Interface mutations in a minibinder against a polyketide cyclase

The starting design was a 78-residue helical minibinder that lay with its second and third helices against a polyketide cyclase from Paraburkholderia terrae. All structures and outcomes were computed, not measured, and each binding change reflects how a predictive model rated the interface.

Target sequence: MQFAIAMYRAPYRRWHYNRLPGQADHRARSTLDRPSPSTAHHLEINMTTETISEQNKKTVLAFYREAHFDGDVDGAIARYVGDTYIQHTPAAEDGVEGLRAYINFFLKNFPNAKGDIRRVIADGDIVAVHAHWTGLISPNGDVGIDIFRVTNGKLVEHWDVIAPIPGTSKNNNTMY

Starting binder: MSLIDKAIDILEQLIEKIESSSGSGGDNKILNYIALETIRYGEEVIANVEANKDDDDDDDDDVLDELIKILEKLLDML

Folding the sequences together gives this model.
């Protein structure tokens, strides 16, 4: 997973990389639906001062922690993931069952993995999670960004980029 | 045996394992995809090191050591 995204320095065997599934996936399944101003205003006054961005941020963080850190994959999916789930990560199959298999793969194969969430940014229905990981495949750790779409309080779409941390840098700062 | 020869040997073992173990389960599909992409990365690293062998660059050994650790981890998982 992480190594596929970090590999931009090929002369590679063209046969092995050509025609990967998902390279030409252009489908954007969800659009932001706006409630009418009067209806949305009533609901906000009644319950909370949080913006939709803050609510979505909390939902994504809860899912991220409960699935990846706590290992409660079935529970996290049941609580936070929608009936559909559009996956853009090439190593994972599409759909909710693809998500379940992918997270279970990580928990099984990297039982000592440790994640540290560095930054979370939300704008409406999009939430980005920036995290530093150790205990995966890369000897110096990995840095990734997971992007989620949230619709009606449920995670329905995901993209990511993940890069191994190189042993050298032109500066004295971390990648996280 | 050189670090390049060791890296090539592990790459060949990975390819053989993927070819013999495909289709056994869901975890194999994910792991096989990761391994195939890592093999491509490893071939690029080796080609780059071989193309620059006249530079006498000590960083090449560090890069090859990092690659070997990655490849050995994947081989153990398969």
């Amino acid at each position: 997973m992480q190594f596929a995204i970090a590999m931009y320095r090929a002369p590679y065997r063209r046969w092995h990389y050509n025609r990967l599934p998902g390279q030409a996936d252009h489908r954007a399944r969800s659009t932001l639906d706006r409630p009418s101003p009067s209806t949305a205003h009533h609901l906000e006054i009644n319950m909370t001062t949080e913006t939709i961005s803050e609510q979505n941020k909390k939902t994504v963080l809860a899912f991220y922690r409960e699935a990846h850190f706590d290992g409660d994959v079935d529970g996290a999916i049941a609580r936070y993931v929608g009936d559909t789930y559009i996956q853009h990560t090439p190593a994972a199959e599409d759909g909710v069952e693809g998500l379940r298999a992918y997270i279970n793969f990580f928990l099984k194969n990297f039982p000592n993995a440790k994640g540290d969430i560095r930054r979370v940014i939300a704008d409406g229905d999009i939430v980005a999670v920036h995290a530093h990981w150790t205990g995966l495949i890369s000897p110096n750790g990995d840095v990734g960004i997971d992007i989620f779409r949230v619709t009606n309080g449920k995670l329905v779409e995901h993209w990511d980029v993940i890069a191994p941390i190189p042993g050298t840098s032109k500066n004295n700062n971390t990648m996280y | 045996m050189s670090l390049i020869d060791k890296a090539i040997d592990i790459l060949e073992q990975l390819i053989e394992k993927i070819e013999s173990s495909s289709g056994s389960g869901g975890d194999n599909k994910i792991l096989n995809y990761i391994a195939l992409e890592t093999i491509r990365y490893g071939e690029e690293v080796i080609a780059n090191v071989e193309a620059n062998k006249d530079d006498d660059d000590d960083d090449d050994d560090d890069v090859l050591d990092e690659l070997i650790k990655i490849l050995e981890k994947l081989l153990d998982m398969l």

On the binder's second helix, Ile30, Leu31 and Ile34 gathered around target Phe105, and Tyr33 rested on target Pro90 and Ala91. Binder Asp27 and Lys29 formed salt bridges with target Lys108 and Glu93, respectively. On the third helix, Lys69, Lys73, Leu74 and Met77 covered a patch comprising target Asn109, Phe110, Ile137 and Pro139. Each trial mutated the best binder so far, called the parent.

The first trial, p.Ile34Leu/p.Glu66Lys, made the modelled interface deteriorate. In the parent, Ile34 lay against target Phe3 and Phe105, while Glu66 grazed target Pro139, Asn140 and Gly167. The variant could not be placed reliably, so the reshaped hydrophobic side chain and the reversed charge both remained possible causes.

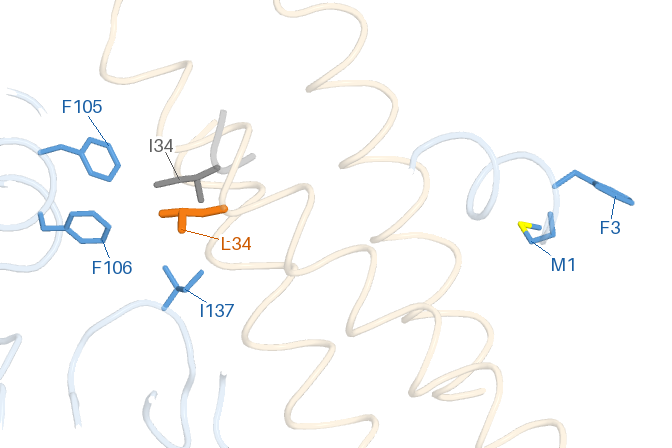
The p.Ile34Leu mutation near target Phe3 and Phe105, with the old side chain in gray, the new one in orange and target residues in blue. Throughout, dashed lines are the polar contacts of just the one model drawn; the text counts only contacts that most of the models share.

With p.Lys29Arg/p.Ala47Asn/p.Met77Leu, the modelled interface also deteriorated. Lys29 had paired with target Glu93, Met77 had rested on target Asn109 and Phe110, and Ala47 had no stable partner. Although the mutations preserved charge at 29 and hydrophobicity at 77, no dependable binding mode emerged to explain the loss.

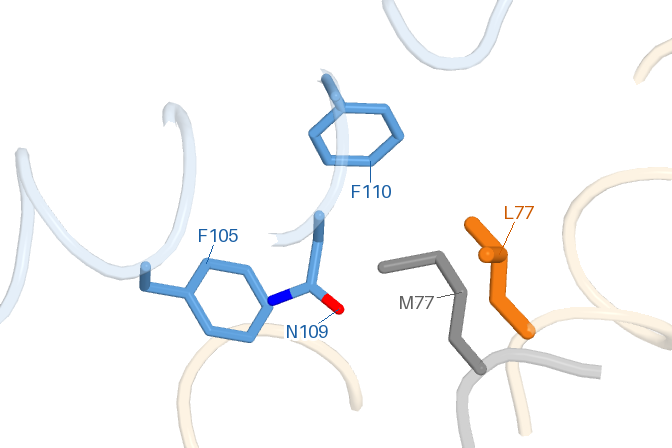
The p.Met77Leu mutation beside target Asn109 and Phe110.

The combination p.Glu44Gln/p.Lys69Leu/p.Lys73Arg left the modelled interface essentially unchanged. The binder shifted, with Leu69 retaining the contact with target Pro139 and Gln44 losing a marginal one with target Arg9. Arg73 gave up target Phe110 but stayed on Ile137 and hydrogen-bonded to its backbone, possibly an even exchange. The parent was retained.

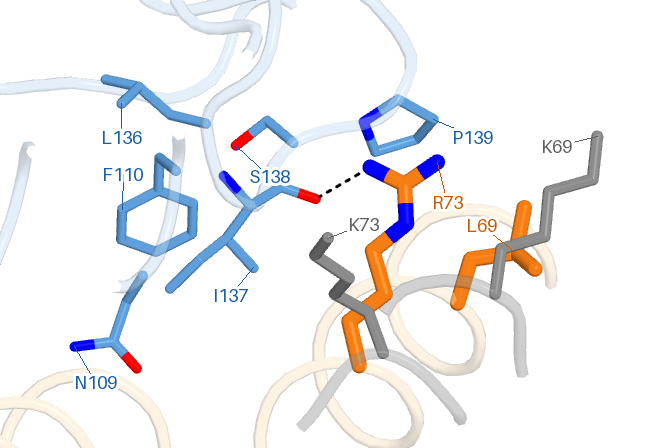
The p.Lys73Arg and p.Lys69Leu mutations near target Phe110, Ile137 and Pro139.

The modelled interface held level with p.Tyr33Thr/p.Ile34Phe, which was not adopted. The smaller Thr33 still reached target Pro90 and Ala91, whereas Phe34 traded target Phe3 and Phe105 for Phe106. As the binder moved, its Ile30 gained target Ala101 and its Lys73 lost target Phe110, suggesting that packing was merely redistributed.

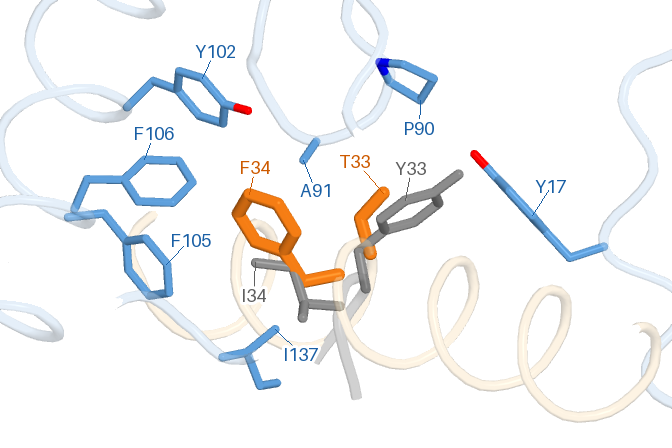
The p.Ile34Phe and p.Tyr33Thr mutations near target Pro90, Ala91, Phe105 and Phe106.

Tested alone, p.Ile70Gln made no appreciable difference to the modelled interface. Ile70 had only skimmed target Ile137, Ser138 and Pro139, and Gln70 settled against Ile137. A polar side chain was apparently tolerable at so loose a contact, but the parent stayed.

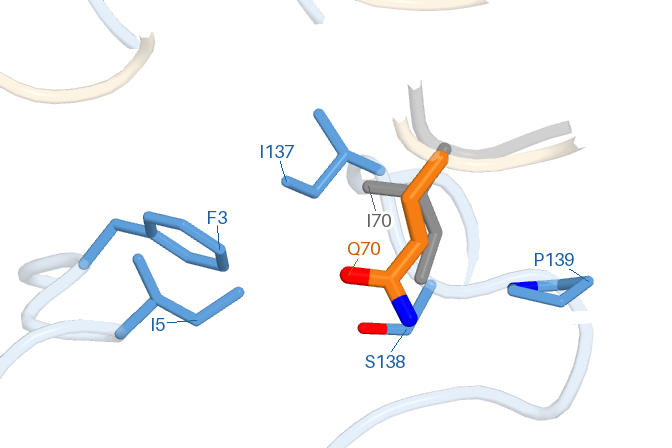
The p.Ile70Gln mutation beside target Ile137, Ser138 and Pro139.

After p.Ile30Leu/p.Leu31Phe, the modelled interface deteriorated. Both original side chains had pressed on target Phe105, and Ile30 also on target Tyr102. The variant's position was uncertain, but because both replacements were hydrophobic, this aromatic patch may have required a particular shape as well.

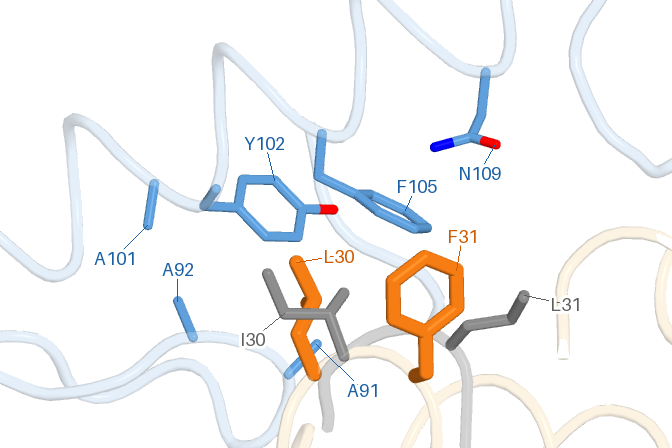
The p.Ile30Leu and p.Leu31Phe mutations near target Tyr102 and Phe105.

The single mutation p.Glu66Tyr caused the modelled interface to deteriorate. Glu66 had sat at the edge of target Pro139, Asn140 and Gly167, and tyrosine yielded no reliable placement. A bulky ring may have been hard to accommodate between these loops.

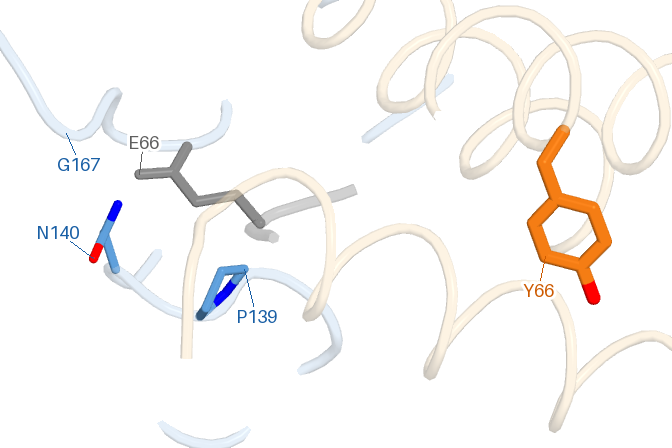
The p.Glu66Tyr variant laid onto the earlier design's pose, near target Pro139, Asn140 and Gly167.

With p.Thr38Lys/p.Asp62Thr, the modelled interface improved greatly, and the variant became the parent. Position 38 exchanged a faint contact with target Met7 for one with target Pro164. Asp62 had lacked a stable partner, but Thr62 lay against target Gly167 and Thr168, where a small, uncharged side chain could plausibly approach more closely. The repositioned binder also brought its Tyr41, Asp59 and Ile70 onto target Pro164, Thr168 and Ser138, respectively. Neither mutation was tested alone.

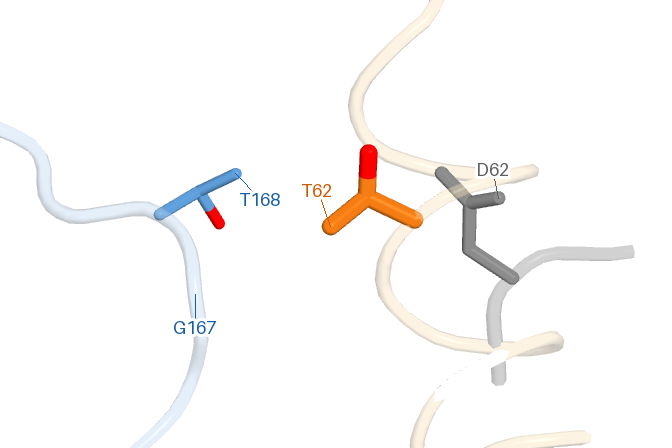
The p.Asp62Thr mutation beside target Gly167 and Thr168.

Next, p.Glu66Asp improved the modelled interface and was carried forward. In the parent, Glu66 now rested on target Pro139 and hydrogen-bonded to target Asn140 and the Gly167 backbone. Asp66 did the same from a shifted position, so the contacts alone did not explain the gain. The shorter side chain may have fitted the space better.

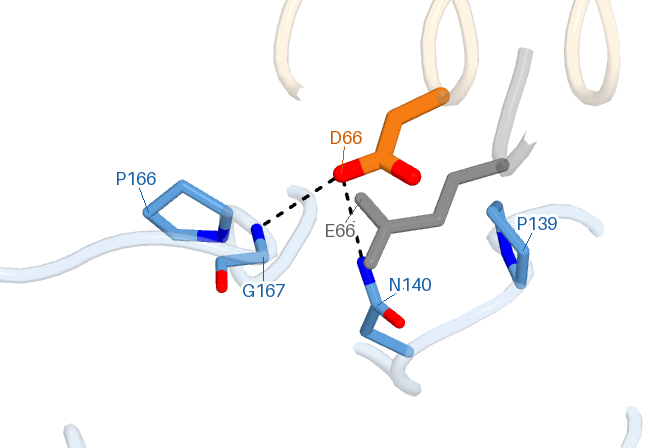
The p.Glu66Asp mutation among target Pro139, Asn140 and Gly167.

The modelled interface deteriorated sharply with p.Leu36Tyr/p.Asp66Met/p.Lys73Asp, and no credible binding mode remained. Leu36 had contacted target Tyr17, methionine could not reproduce the hydrogen bonds of Asp66, and aspartate lacked the long aliphatic stem that Lys73 laid on target Phe110 and Ile137. Any of the three might have contributed.

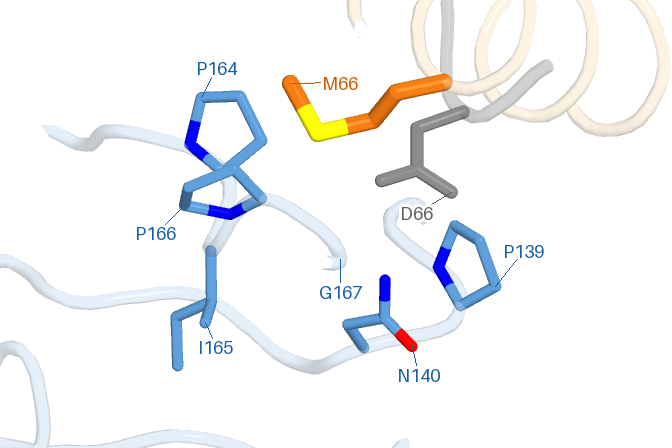
The p.Asp66Met mutation near target Pro139, Asn140 and Gly167.

The pair p.Gly26Ala/p.Ile70Gln made the modelled interface deteriorate. Ala26 added only a glancing contact with target Ala101. Ile70 had by then nestled against target Ile137, Ser138, Pro139 and Pro164, and Gln70 kept all but Pro164. In the accompanying shift, binder Tyr41 also left target Pro164 and binder Ile34 left target Phe106, so reduced hydrophobic packing was a plausible cause.

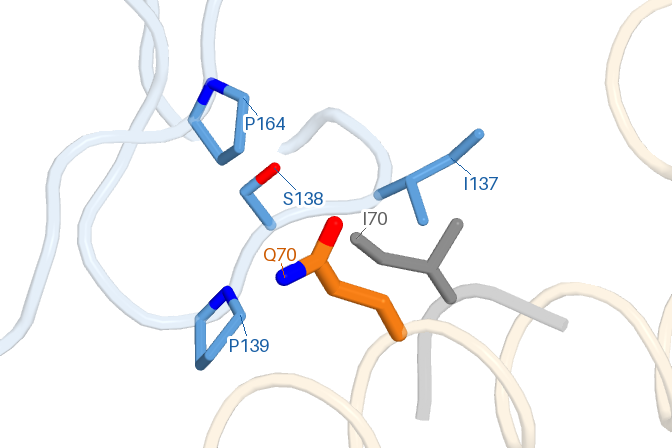
The p.Ile70Gln mutation near target Ile137, Ser138, Pro139 and Pro164.

The trial of p.Asn28Ala/p.Arg40Gln/p.Val63Tyr improved the modelled interface and supplied a new parent. Positions 28 and 40 had no stable target contact before or after. Val63 had just reached target Thr168, whereas the larger Tyr63 spread over Pro166 and Thr168, and binder Asp59 gained a hydrogen bond to Thr168 as the binder moved. Aromatic rings often pack well on proline, although the contribution of Tyr63 was not isolated.

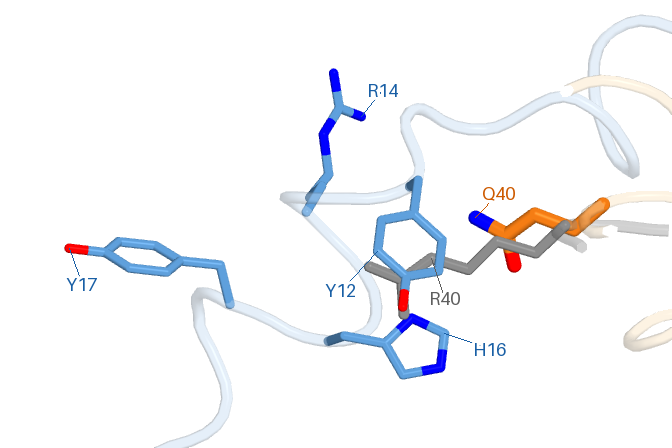
The p.Arg40Gln mutation with target Tyr12, Arg14, His16 and Tyr17.

No clear change in the modelled interface followed p.Leu11Arg/p.Ile34Val, which was set aside. The shorter Val34 loosened the packing that Ile34 had made on target Phe105 and Phe106. Position 11, previously without a partner, hydrogen-bonded through arginine to the backbone of target Tyr8. The shifted binder also engaged target Arg9 through Ile15 and a Glu19 salt bridge, and target Met1 through Tyr33, perhaps offsetting the loss.

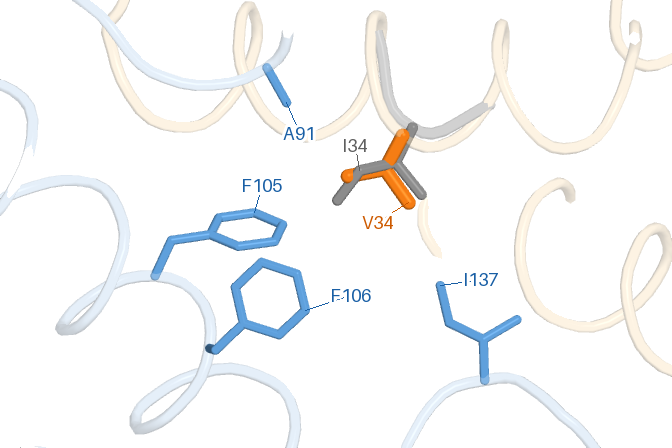
The p.Ile34Val mutation near target Ala91, Phe105 and Phe106.

With p.Asp66Gly, the modelled interface stayed about level, and the parent was kept. The binder shifted, the hydrogen bonds to target Asn140 and Gly167 disappeared, and only a light touch on target Pro139 remained. Those bonds were thus apparently dispensable in this parent, and compactness may have mattered more at position 66.

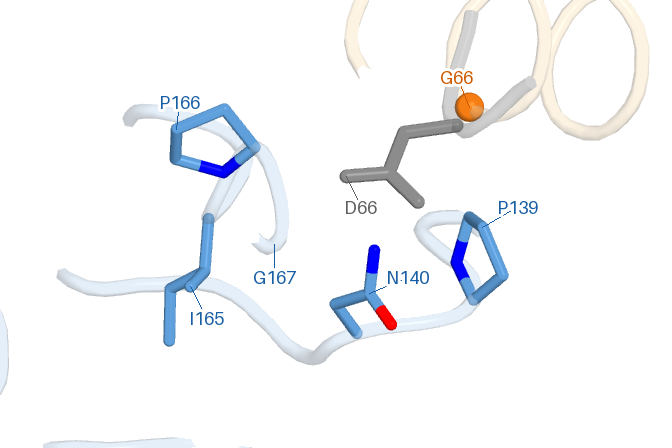
The p.Asp66Gly mutation near target Pro139, Asn140 and Gly167.

When p.Ile70Gln was applied alone to this parent, the modelled interface deteriorated. The binder moved, and glutamine again kept target Ile137, Ser138 and Pro139 while losing Pro164. The same mutation had been neutral in the starting design, suggesting that hydrophobicity mattered here only once the position was closely packed.

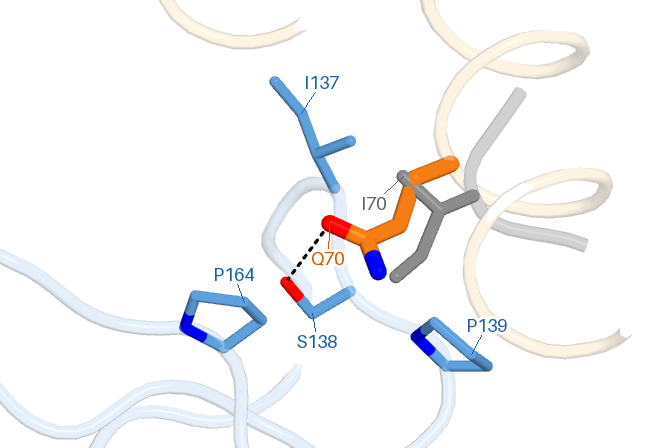
The p.Ile70Gln mutation among target Ile137, Ser138, Pro139 and Pro164.

The mutations p.Ile15Val/p.Tyr41Phe left the modelled interface much as it was and were not retained. Val15 lost the contact of Ile15 with target Tyr8, and binder Lys73 slipped off target Phe110. Phe41 rested on target Pro164 as tyrosine had, implying that the hydroxyl was unnecessary.

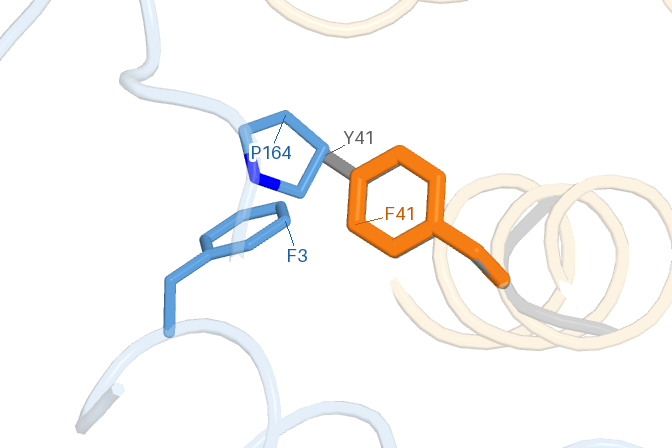
The p.Tyr41Phe mutation near target Phe3 and Pro164, with the old binder laid onto the new pose.

Under p.Glu19Ile/p.Tyr41Trp/p.Asp66Glu, the modelled interface deteriorated. Position 19 still only brushed target Met1 and Ile5, and Trp41 remained on target Pro164. Glu66 preserved the hydrogen bonds of Asp66 and additionally reached target Pro166, but binder Tyr63 lost target Pro166 and Thr168. The larger side chains at 41 or 66 may have displaced the binder.

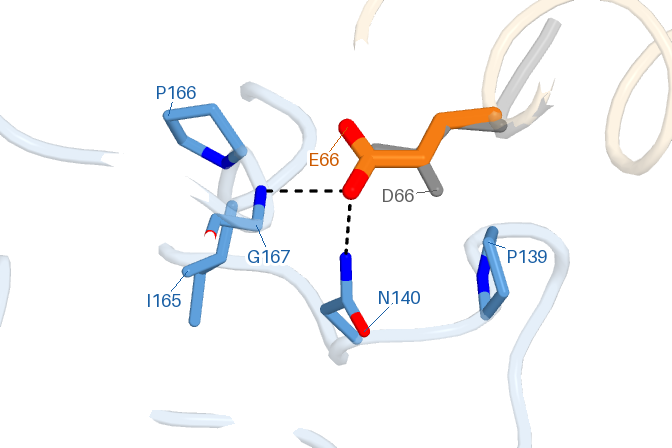
The p.Asp66Glu mutation near target Pro139, Asn140, Pro166 and Gly167.

The best design overall carried p.Asn28Ala/p.Thr38Lys/p.Arg40Gln/p.Asp62Thr/p.Val63Tyr/p.Glu66Asp. Its modelled interface was greatly improved over the start and was predicted with confidence.

Final binder: MSLIDKAIDILEQLIEKIESSSGSGGDAKILNYIALEKIQYGEEVIANVEANKDDDDDDDDTYLDDLIKILEKLLDML

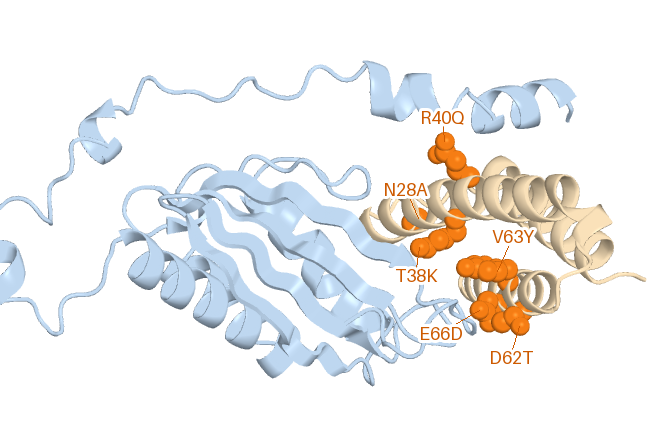
The whole final complex, with the target in pale blue, the binder in pale orange and side chains that differ from the start as orange spheres.

Taken together, the predictions favored a binder that covered the target's aromatic patch and its proline-containing loops at once. Binder Ile30, Leu31 and Ile34 supplied aliphatic packing around target Tyr102, Phe105 and Phe106, while Lys73, Leu74 and Met77 covered target Phe110 and Ile137. At the margins, binder Asp27 and Glu43 formed salt bridges with target Lys108 and Arg9.

Against the target loops, the predictions favored hydrophobic Ile70, a tyrosine or phenylalanine at binder position 41 over target Pro164, and a compact residue at 66, with aspartate and glycine faring alike. Binder Thr62 and Tyr63, each introduced alongside other mutations, joined Asp59 along target Pro166 to Thr168. The changes to avoid were a bulky side chain at 66, glutamine at a closely packed position 70, and joint reshaping of positions 30 and 31.